# Side-chain changes in a minibinder against a LysR family regulator

The target was a LysR family transcriptional regulator from *Trinickia terrae*, possibly a single domain of it: MTSTGCTPTVQLKIKLGPHALIGPGKIALLEAIQATGSISAASRATTMSYRKTRDLLEALNATFNAPVVMATKGGSKYGGTTLTPLGEMLVERYRDIEAASNRAAESALSDLLSSFISQASSD

The starting design was a 66-residue minibinder: SNLTPKQRRRRRERQDRIEFLFWMREQVPKYMKPASKAAQEEQLEIIDEQLQGLYEEEAEEEAELQ

Co-folded model of the target and the binder:
């Protein structure tokens, strides 16, 4: 299976309980905050409004009853924002599970891709 | 009012940051349990320092417009 942008993948949503859903949108936001150190830059990178950003972070805080972000002295001129150890662990484990899932699904995904390509060609 | 589009965007972004910092300030006592009081106080101080910086910027810009 090639690693070009055409490679089939699974999209991961982790459900830890009825009110504990962790999907790619929340993780992408945490990654943007970790990479930039700035809510403003993360909001732009993810194309999320500040309100959407706040809602997603609040949902994560509520899910784990612990903060996923914290304020820092560093970063922008007026300080910044970064992940707490919990926030870092969420990103790390989500990507670990995602990678393991795609590895385990590789053969099945290849079969599905072959069927899709074959059907598209006969059209 | 008499602000340029760039000045208007800058003011909106600063207001958004202020509102976000107030939200974050509320999250500290709500979710940093059972974190030590010292850790909570440190976070509140950092947040308040960021707010102070934004308010100082706002005041400087207002003075420049007079």
């Amino acid at each position: 299976m090639t690693s070009t942008g055409c490679t089939p993948t699974v999209q991961l949503k982790i459900k830890l309980g009825p009110h504990a859903l962790i999907g790619p949108g929340k993780i992408a936001l945490l990654e943007a905050i970790q990479a930039t150190g700035s809510i403003s830059a993360a909001s732009r990178a993810t194309t999320m409004s500040y309100r959407k950003t706040r809602d997603l972070l609040e949902a994560l805080n509520a899910t784990f009853n612990a903060p996923v972000v914290m304020a820092t002295k560093g970063g922008s001129k007026y300080g910044g924002t970064t992940l707490t150890p919990l926030g870092e662990m969420l990103v790390e484990r989500y990507r670990d599970i995602e990678a393991a899932s795609n590895r385990a699904a590789e053969s099945a995904l290849s079969d599905l891709l072959s069927s899709f390509i074959s059907q598209a060609s006969s059209d | 009012s008499n602000l340029t589009p760039k000045q208007r965007r800058r003011r909106r972004e600063r207001q958004d940051r202020i509102e976000f910092l107030f939200w974050m300030r509320e999250q500290v006592p709500k979710y940093m349990k059972p974190a030590s009081k010292a850790a909570q106080e440190e976070q509140l101080e950092i947040i308040d320092e960021q707010l102070q910086g934004l308010y100082e910027e706002e005041a400087e810009e207002e003075a420049e417009l007079q």

The site combined a helical surface of the target, including Ile39, Ser40, Arg44, Tyr50 and Glu58, with strands and loops running from Pro67 to Thr81. The binder's first helix lay mainly along the former, while its second met the target's Met70, Ala71, Thr72 and Tyr78. All structures and outcomes described here were predicted by a model, and none was measured. Each candidate carried mutations in the binder and was compared with the running best, initially the starting design.

## Candidate 1

Trp23→Asn + Gln27→Arg + Glu57→Ile was predicted to impair binding severely. In the first helix, Trp23 had rested against the target's Arg54, Leu57 and Glu58; asparagine preserved only a hydrogen bond to Glu58. Arg27 touched the target's Asn61 without the former hydrogen bond, and Ile57, in the second helix, lost hold of its Tyr78. Removing the broad indole ring was a plausible cause, though not an isolated one.

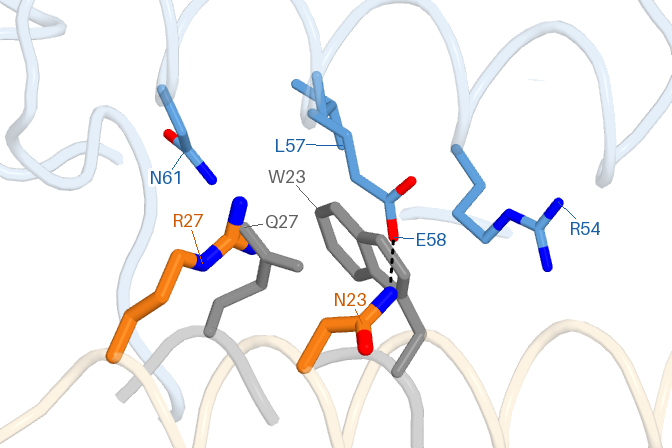
Trp23→Asn and Gln27→Arg beside the target's Arg54, Leu57, Glu58 and Asn61, with old side chains gray, new ones orange and target residues blue. Dashes in these pictures mark polar contacts in a single prediction; the text follows the consensus of the predictions, so the two can differ.

## Candidate 2

Glu13→His + Trp23→Gln + Glu49→Asp was expected to reduce affinity greatly. Gln23 also kept the hydrogen bond to the target's Glu58 while giving up the ring's packing. His13 retained a bond to the target's Ser40 and reached Tyr50, but the salt bridge to Arg44 disappeared. Position 49 had little contact to lose. The repeated pattern suggested that hydrogen bonding alone could not replace tryptophan's surface.

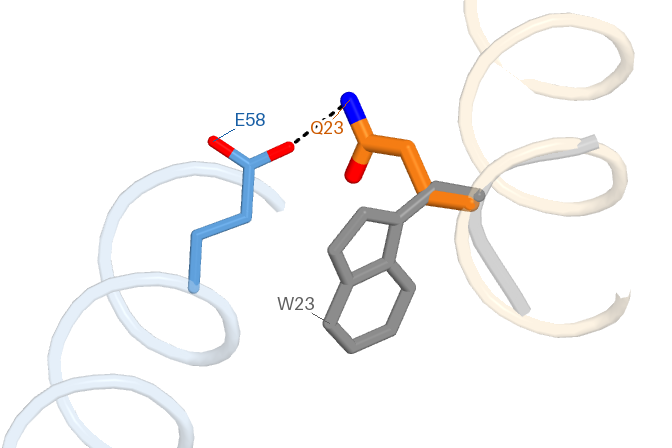
Trp23→Gln near the target's Glu58, with the old binder laid onto the new pose.

## Candidate 3

Pro34→Lys was predicted to improve binding, and this candidate became the running best. Neither residue held a lasting contact with the target from this loop between the helices, although the binder's Met24 gained one with the target's Met70. Releasing proline's backbone constraint may have let the helices settle differently, but the contacts offered no direct explanation.

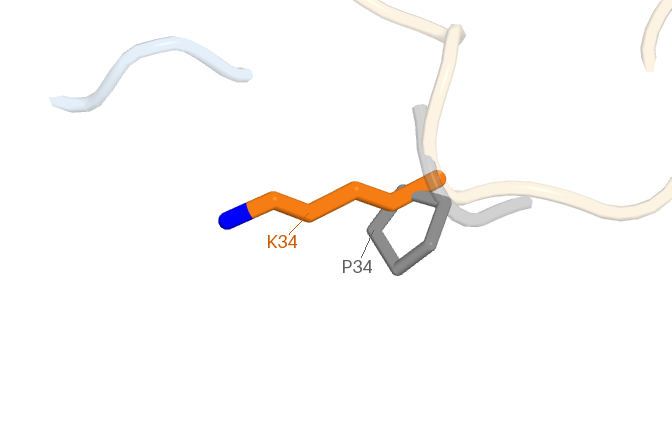
Pro34→Lys, with no target residue near enough to be drawn.

## Candidate 4

Glu19→Met left expected affinity essentially unchanged and was not kept. Neither the acid nor the hydrophobic methionine engaged the target consistently from this first-helix position.

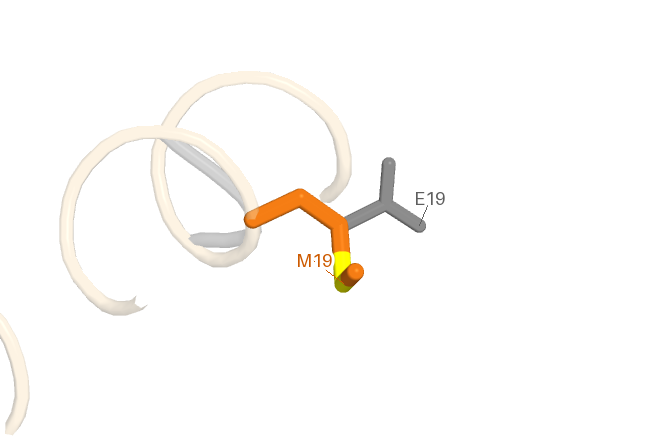
Glu19→Met, with no target residue within drawing range.

## Candidate 5

For Gln43→Ile, the prediction was a large impairment of binding. Gln43, in the second helix, had lain against the target's Met70 and Ala71 and hydrogen-bonded to the Ala71 backbone. Isoleucine touched only Met70. An exposed strand backbone offers polar groups that an amide can satisfy and a hydrocarbon cannot, which probably accounted for the cost of this single mutation.

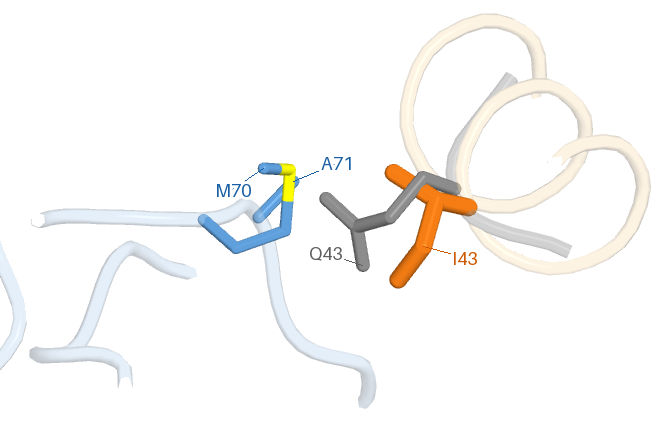
Gln43→Ile beside the target's Met70 and Ala71.

## Candidate 6

Phe20→Arg + Ile47→Tyr + Leu54→Trp was expected to reduce affinity sharply, and the model could not place the binder reliably. Phe20, in the first helix, had sat among the target's Ile39, Tyr50, Arg54 and Leu57, whereas Ile47 and Leu54 had only grazed its Ala71 and Tyr78, respectively. A charge may have suited that largely hydrophobic patch poorly, but the new contacts were too uncertain to interpret.

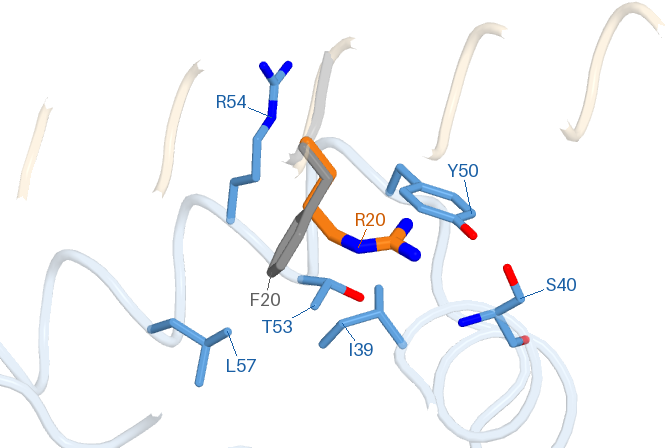
Phe20→Arg, laid onto the earlier design's pose, among the target's Ile39, Tyr50, Arg54 and Leu57.

## Candidate 7

With Lys30→Arg + Gln43→Gly + Glu57→Thr, binding was predicted to be heavily impaired. Arg30 maintained the salt bridge to the target's Glu58, and Thr57 gained a hydrogen bond to its Tyr78. Glycine, however, abandoned the target's Met70 and Ala71 and could also have loosened the helix. Given candidate 5, position 43 was the likeliest source of the loss.

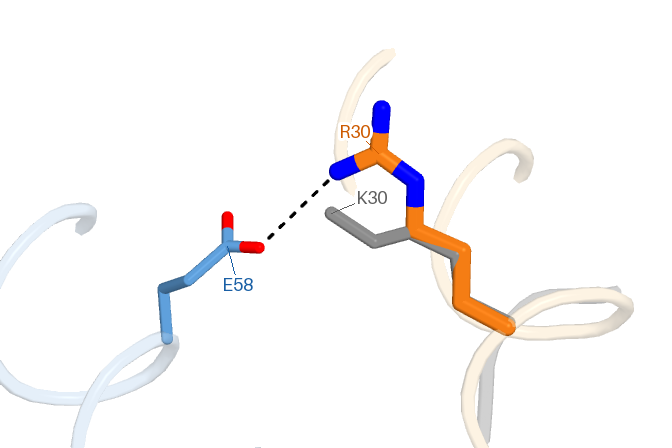
Lys30→Arg beside the target's Glu58.

## Candidate 8

Glu13→His + Arg17→Asp + Glu19→Met was expected to enhance affinity, and all three mutations joined Lys34 in the running best. His13 settled against the target's Arg44, which Glu13 had only brushed in the preceding best. Position 17 exchanged contact with the target's Tyr50 for a hydrogen bond to Ser40, while Met19 took up Tyr50. The binder's Asp16 also formed a salt bridge with Arg44.

Replacing arginine with an acid may have suited this positively charged neighbourhood. Methionine alone had made no difference in candidate 4, so any contribution from it appeared to depend on the accompanying mutations.

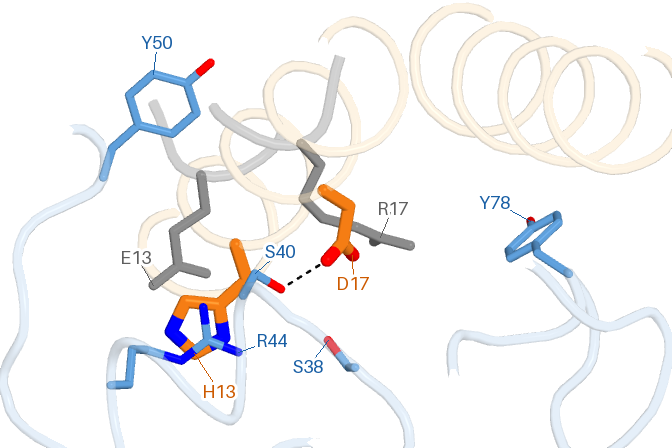
Arg17→Asp and Glu13→His near the target's Ser40, Arg44 and Tyr50.

## Candidate 9

A large reduction in affinity was expected from Phe20→Thr + Met24→Val + Ile47→Gln. Thr20 still met the target's Ile39, Ser40 and Tyr50, but no longer Ser43 or Thr53. Met24, in the first helix, had spanned the target's Ile39, Val69, Met70, Ala71 and Thr81, a surface that valine hardly reached. Position 47 remained marginal. The short, branched replacements probably underfilled the centre of the interface, and the binder's Gln43 lost its packing too.

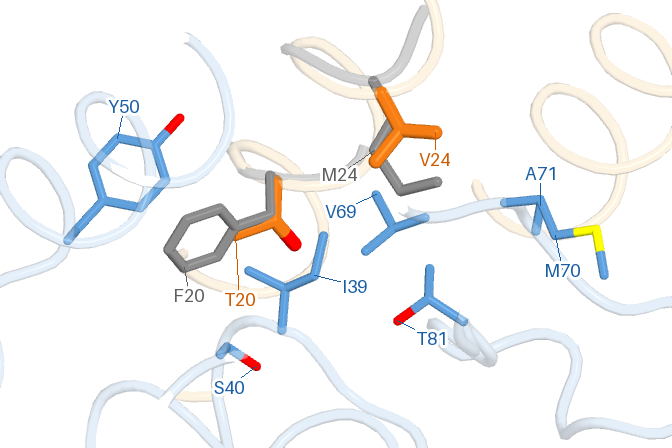
Phe20→Thr and Met24→Val among the target's Ile39, Tyr50, Val69, Met70, Ala71 and Thr81.

## Candidate 10

Gln27→Tyr + Lys30→Tyr + Gln43→Val was predicted to impair binding substantially. Tyr27 left the target's Asn61 for Pro67 and the Val69 backbone, and Tyr30 forfeited the salt bridge to its Glu58. Val43, like isoleucine before it, touched the target's Met70 but could not bond to the Ala71 backbone. That deficit might have sufficed, leaving the tyrosines' own effects unresolved.

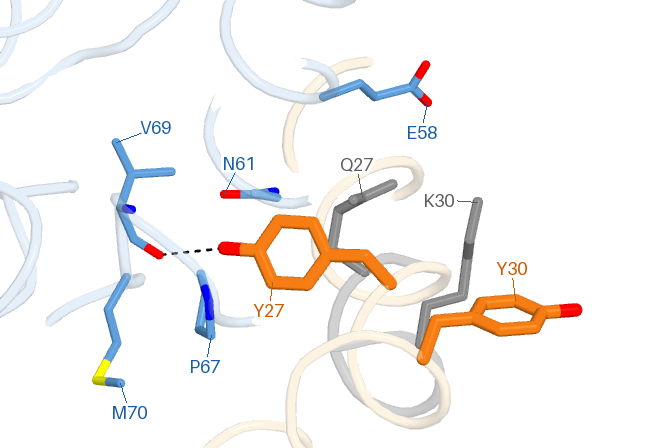
Gln27→Tyr and Lys30→Tyr near the target's Glu58, Asn61, Pro67 and Val69.

## Candidate 11

His13→Arg + Glu49→Ala + Glu57→Asp had little predicted effect on binding and was set aside. Arg13 stayed against the target's Arg44 despite their like charges, and the binder's Asp16 lost its salt bridge there. Asp57 added a salt bridge to the target's Lys77 and a hydrogen bond to Tyr78, while Ala49 made no lasting contact. Gains and losses may have cancelled, or each may have been minor.

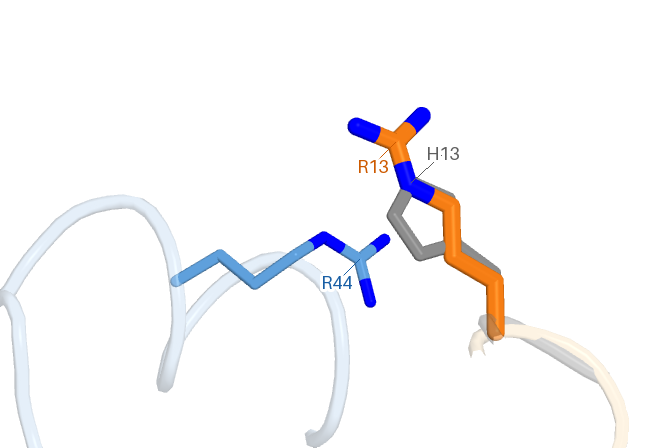
His13→Arg beside the target's Arg44.

## Candidate 12

Phe20→Lys alone was expected to reduce affinity drastically. Lysine reached the target's Ile39 and Tyr50 and hydrogen-bonded to Ser40, but lost Ser43 and Thr53; the binder's Asp16 also parted from the target's Arg44. A slender, charged chain was evidently a poor substitute for a flat ring in the model, consistent with the arginine and threonine candidates.

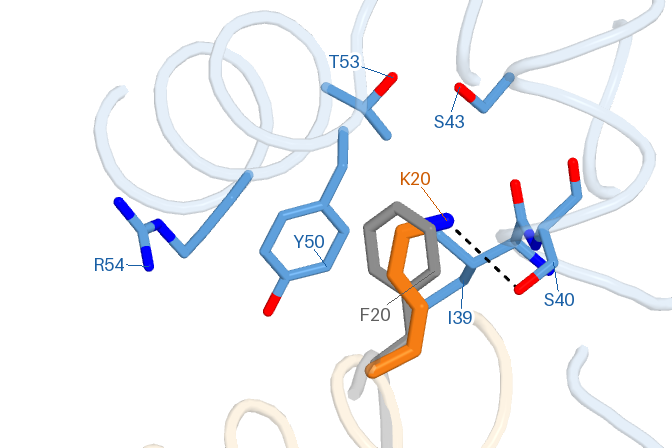
Phe20→Lys among the target's Ile39, Ser40, Ser43, Tyr50 and Thr53.

## Candidate 13

Predicted binding scarcely changed with Glu49→Arg, and the running best stood. The second-helix glutamate had only skimmed the target's Lys73, and arginine found no stable partner. Tolerance of a charge reversal suggested that this position contributed little.

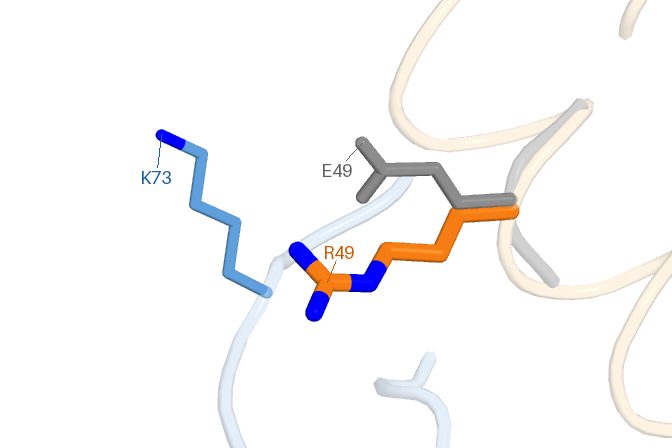
Glu49→Arg near the target's Lys73.

## Candidate 14

Ile46→Ala was expected to leave affinity about the same and was not adopted. Alanine, in the second helix, still touched the target's Ala71 and Lys73 but lost Thr72, while the binder's Glu45 gained a salt bridge to Lys73. Either isoleucine's bulk was dispensable or the new charge pair compensated.

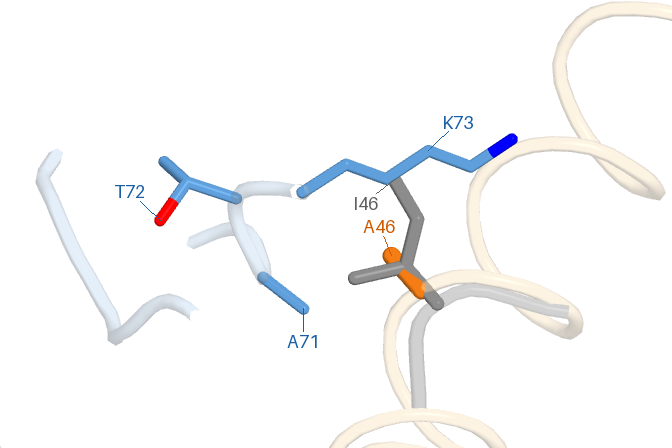
Ile46→Ala beside the target's Ala71, Thr72 and Lys73.

## Candidate 15

Phe20→Tyr was predicted neither to improve nor to impair binding appreciably, so phenylalanine stayed. Tyrosine preserved contact with the target's Ile39, Ser40, Tyr50 and Thr53, losing only Ser43. Set against lysine, this suggested that the aromatic ring was the important feature and that a hydroxyl could be accommodated.

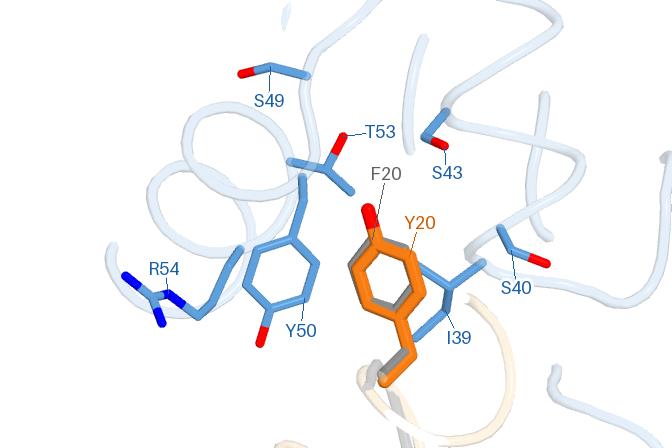
Phe20→Tyr among the target's Ile39, Ser40, Ser43, Tyr50 and Thr53.

## Candidate 16

Met19→Val + Met32→Val + Glu57→Trp was expected to reduce affinity steeply. Val19 and Trp57 maintained contact with the target's Tyr50 and Tyr78, respectively. In the loop, Val32 nearly lost the target's Pro67, against which methionine had rested, and the binder's Trp23 lost its hydrogen bond to the target's Glu58. These modest changes did not fully explain so large an effect, although valine's low helix propensity at position 19 may have contributed.

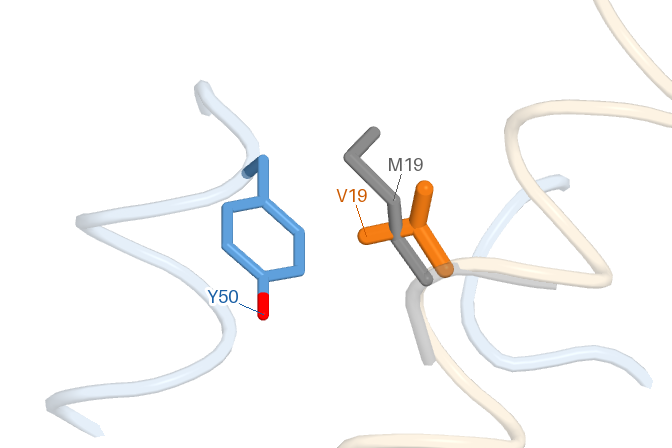
Met19→Val beside the target's Tyr50.

## Candidate 17

Lys6→Ala + Tyr31→Ser + Glu64→Ala made no clear difference to predicted binding and was not retained. Positions 6 and 64 lay outside the interface. At the end of the first helix, Ser31 kept the target's Asn61 and reached Pro67, but gave up Ala62, Asn65 and Ala66. The binder's Gln27 switched from the target's Asn61 to Glu58, while Lys30 lost its salt bridge. This edge of the interface thus seemed adaptable.

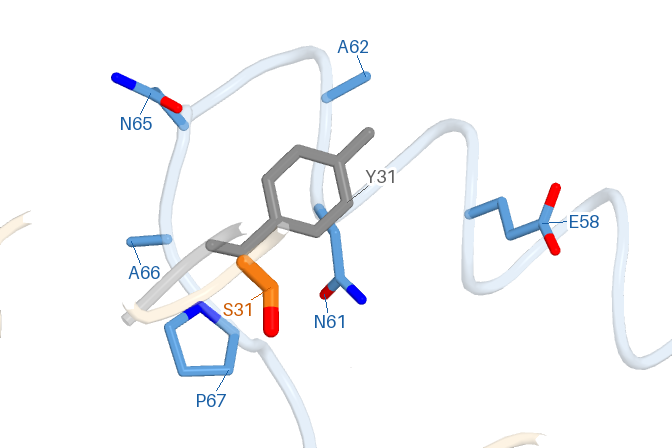
Tyr31→Ser near the target's Asn61, Ala62, Asn65, Ala66 and Pro67.

## The overall best design

Candidate 8 was the best design, carrying Glu13→His + Arg17→Asp + Glu19→Met + Pro34→Lys. It was expected to enhance affinity greatly over the start, and its interface was modelled with confidence.

Its sequence was: SNLTPKQRRRRRHRQDDIMFLFWMREQVPKYMKKASKAAQEEQLEIIDEQLQGLYEEEAEEEAELQ

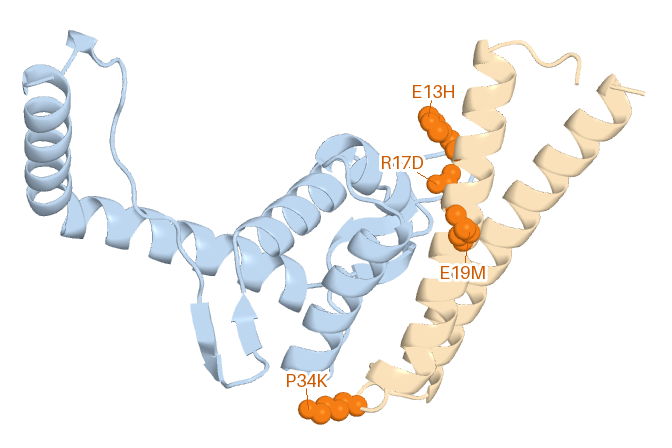
The whole final complex, with the target pale blue, the binder pale orange and side chains differing from the start as orange spheres.

## What the target wants from a binder

The predictions most clearly favored an aromatic ring at binder position 20, either phenylalanine or tyrosine, against the target's Ile39 and Tyr50, and glutamine at 43 to bond with the target's Ala71 backbone. They also favored tryptophan at 23 across the target's Arg54, Leu57 and Glu58, and a long hydrophobic side chain at 24, although both were changed only alongside other mutations.

Around that core, they favored the binder's His13, Asp17 and Met19 as a group facing the target's Arg44, Ser40 and Tyr50, and lysine over proline at loop position 34. Binder positions 31, 46 and 49 tolerated the changes tried. The predictions argued against a positive charge at 20, a side chain unable to hydrogen-bond at 43 and, less certainly, smaller residues at 20, 23 or 24.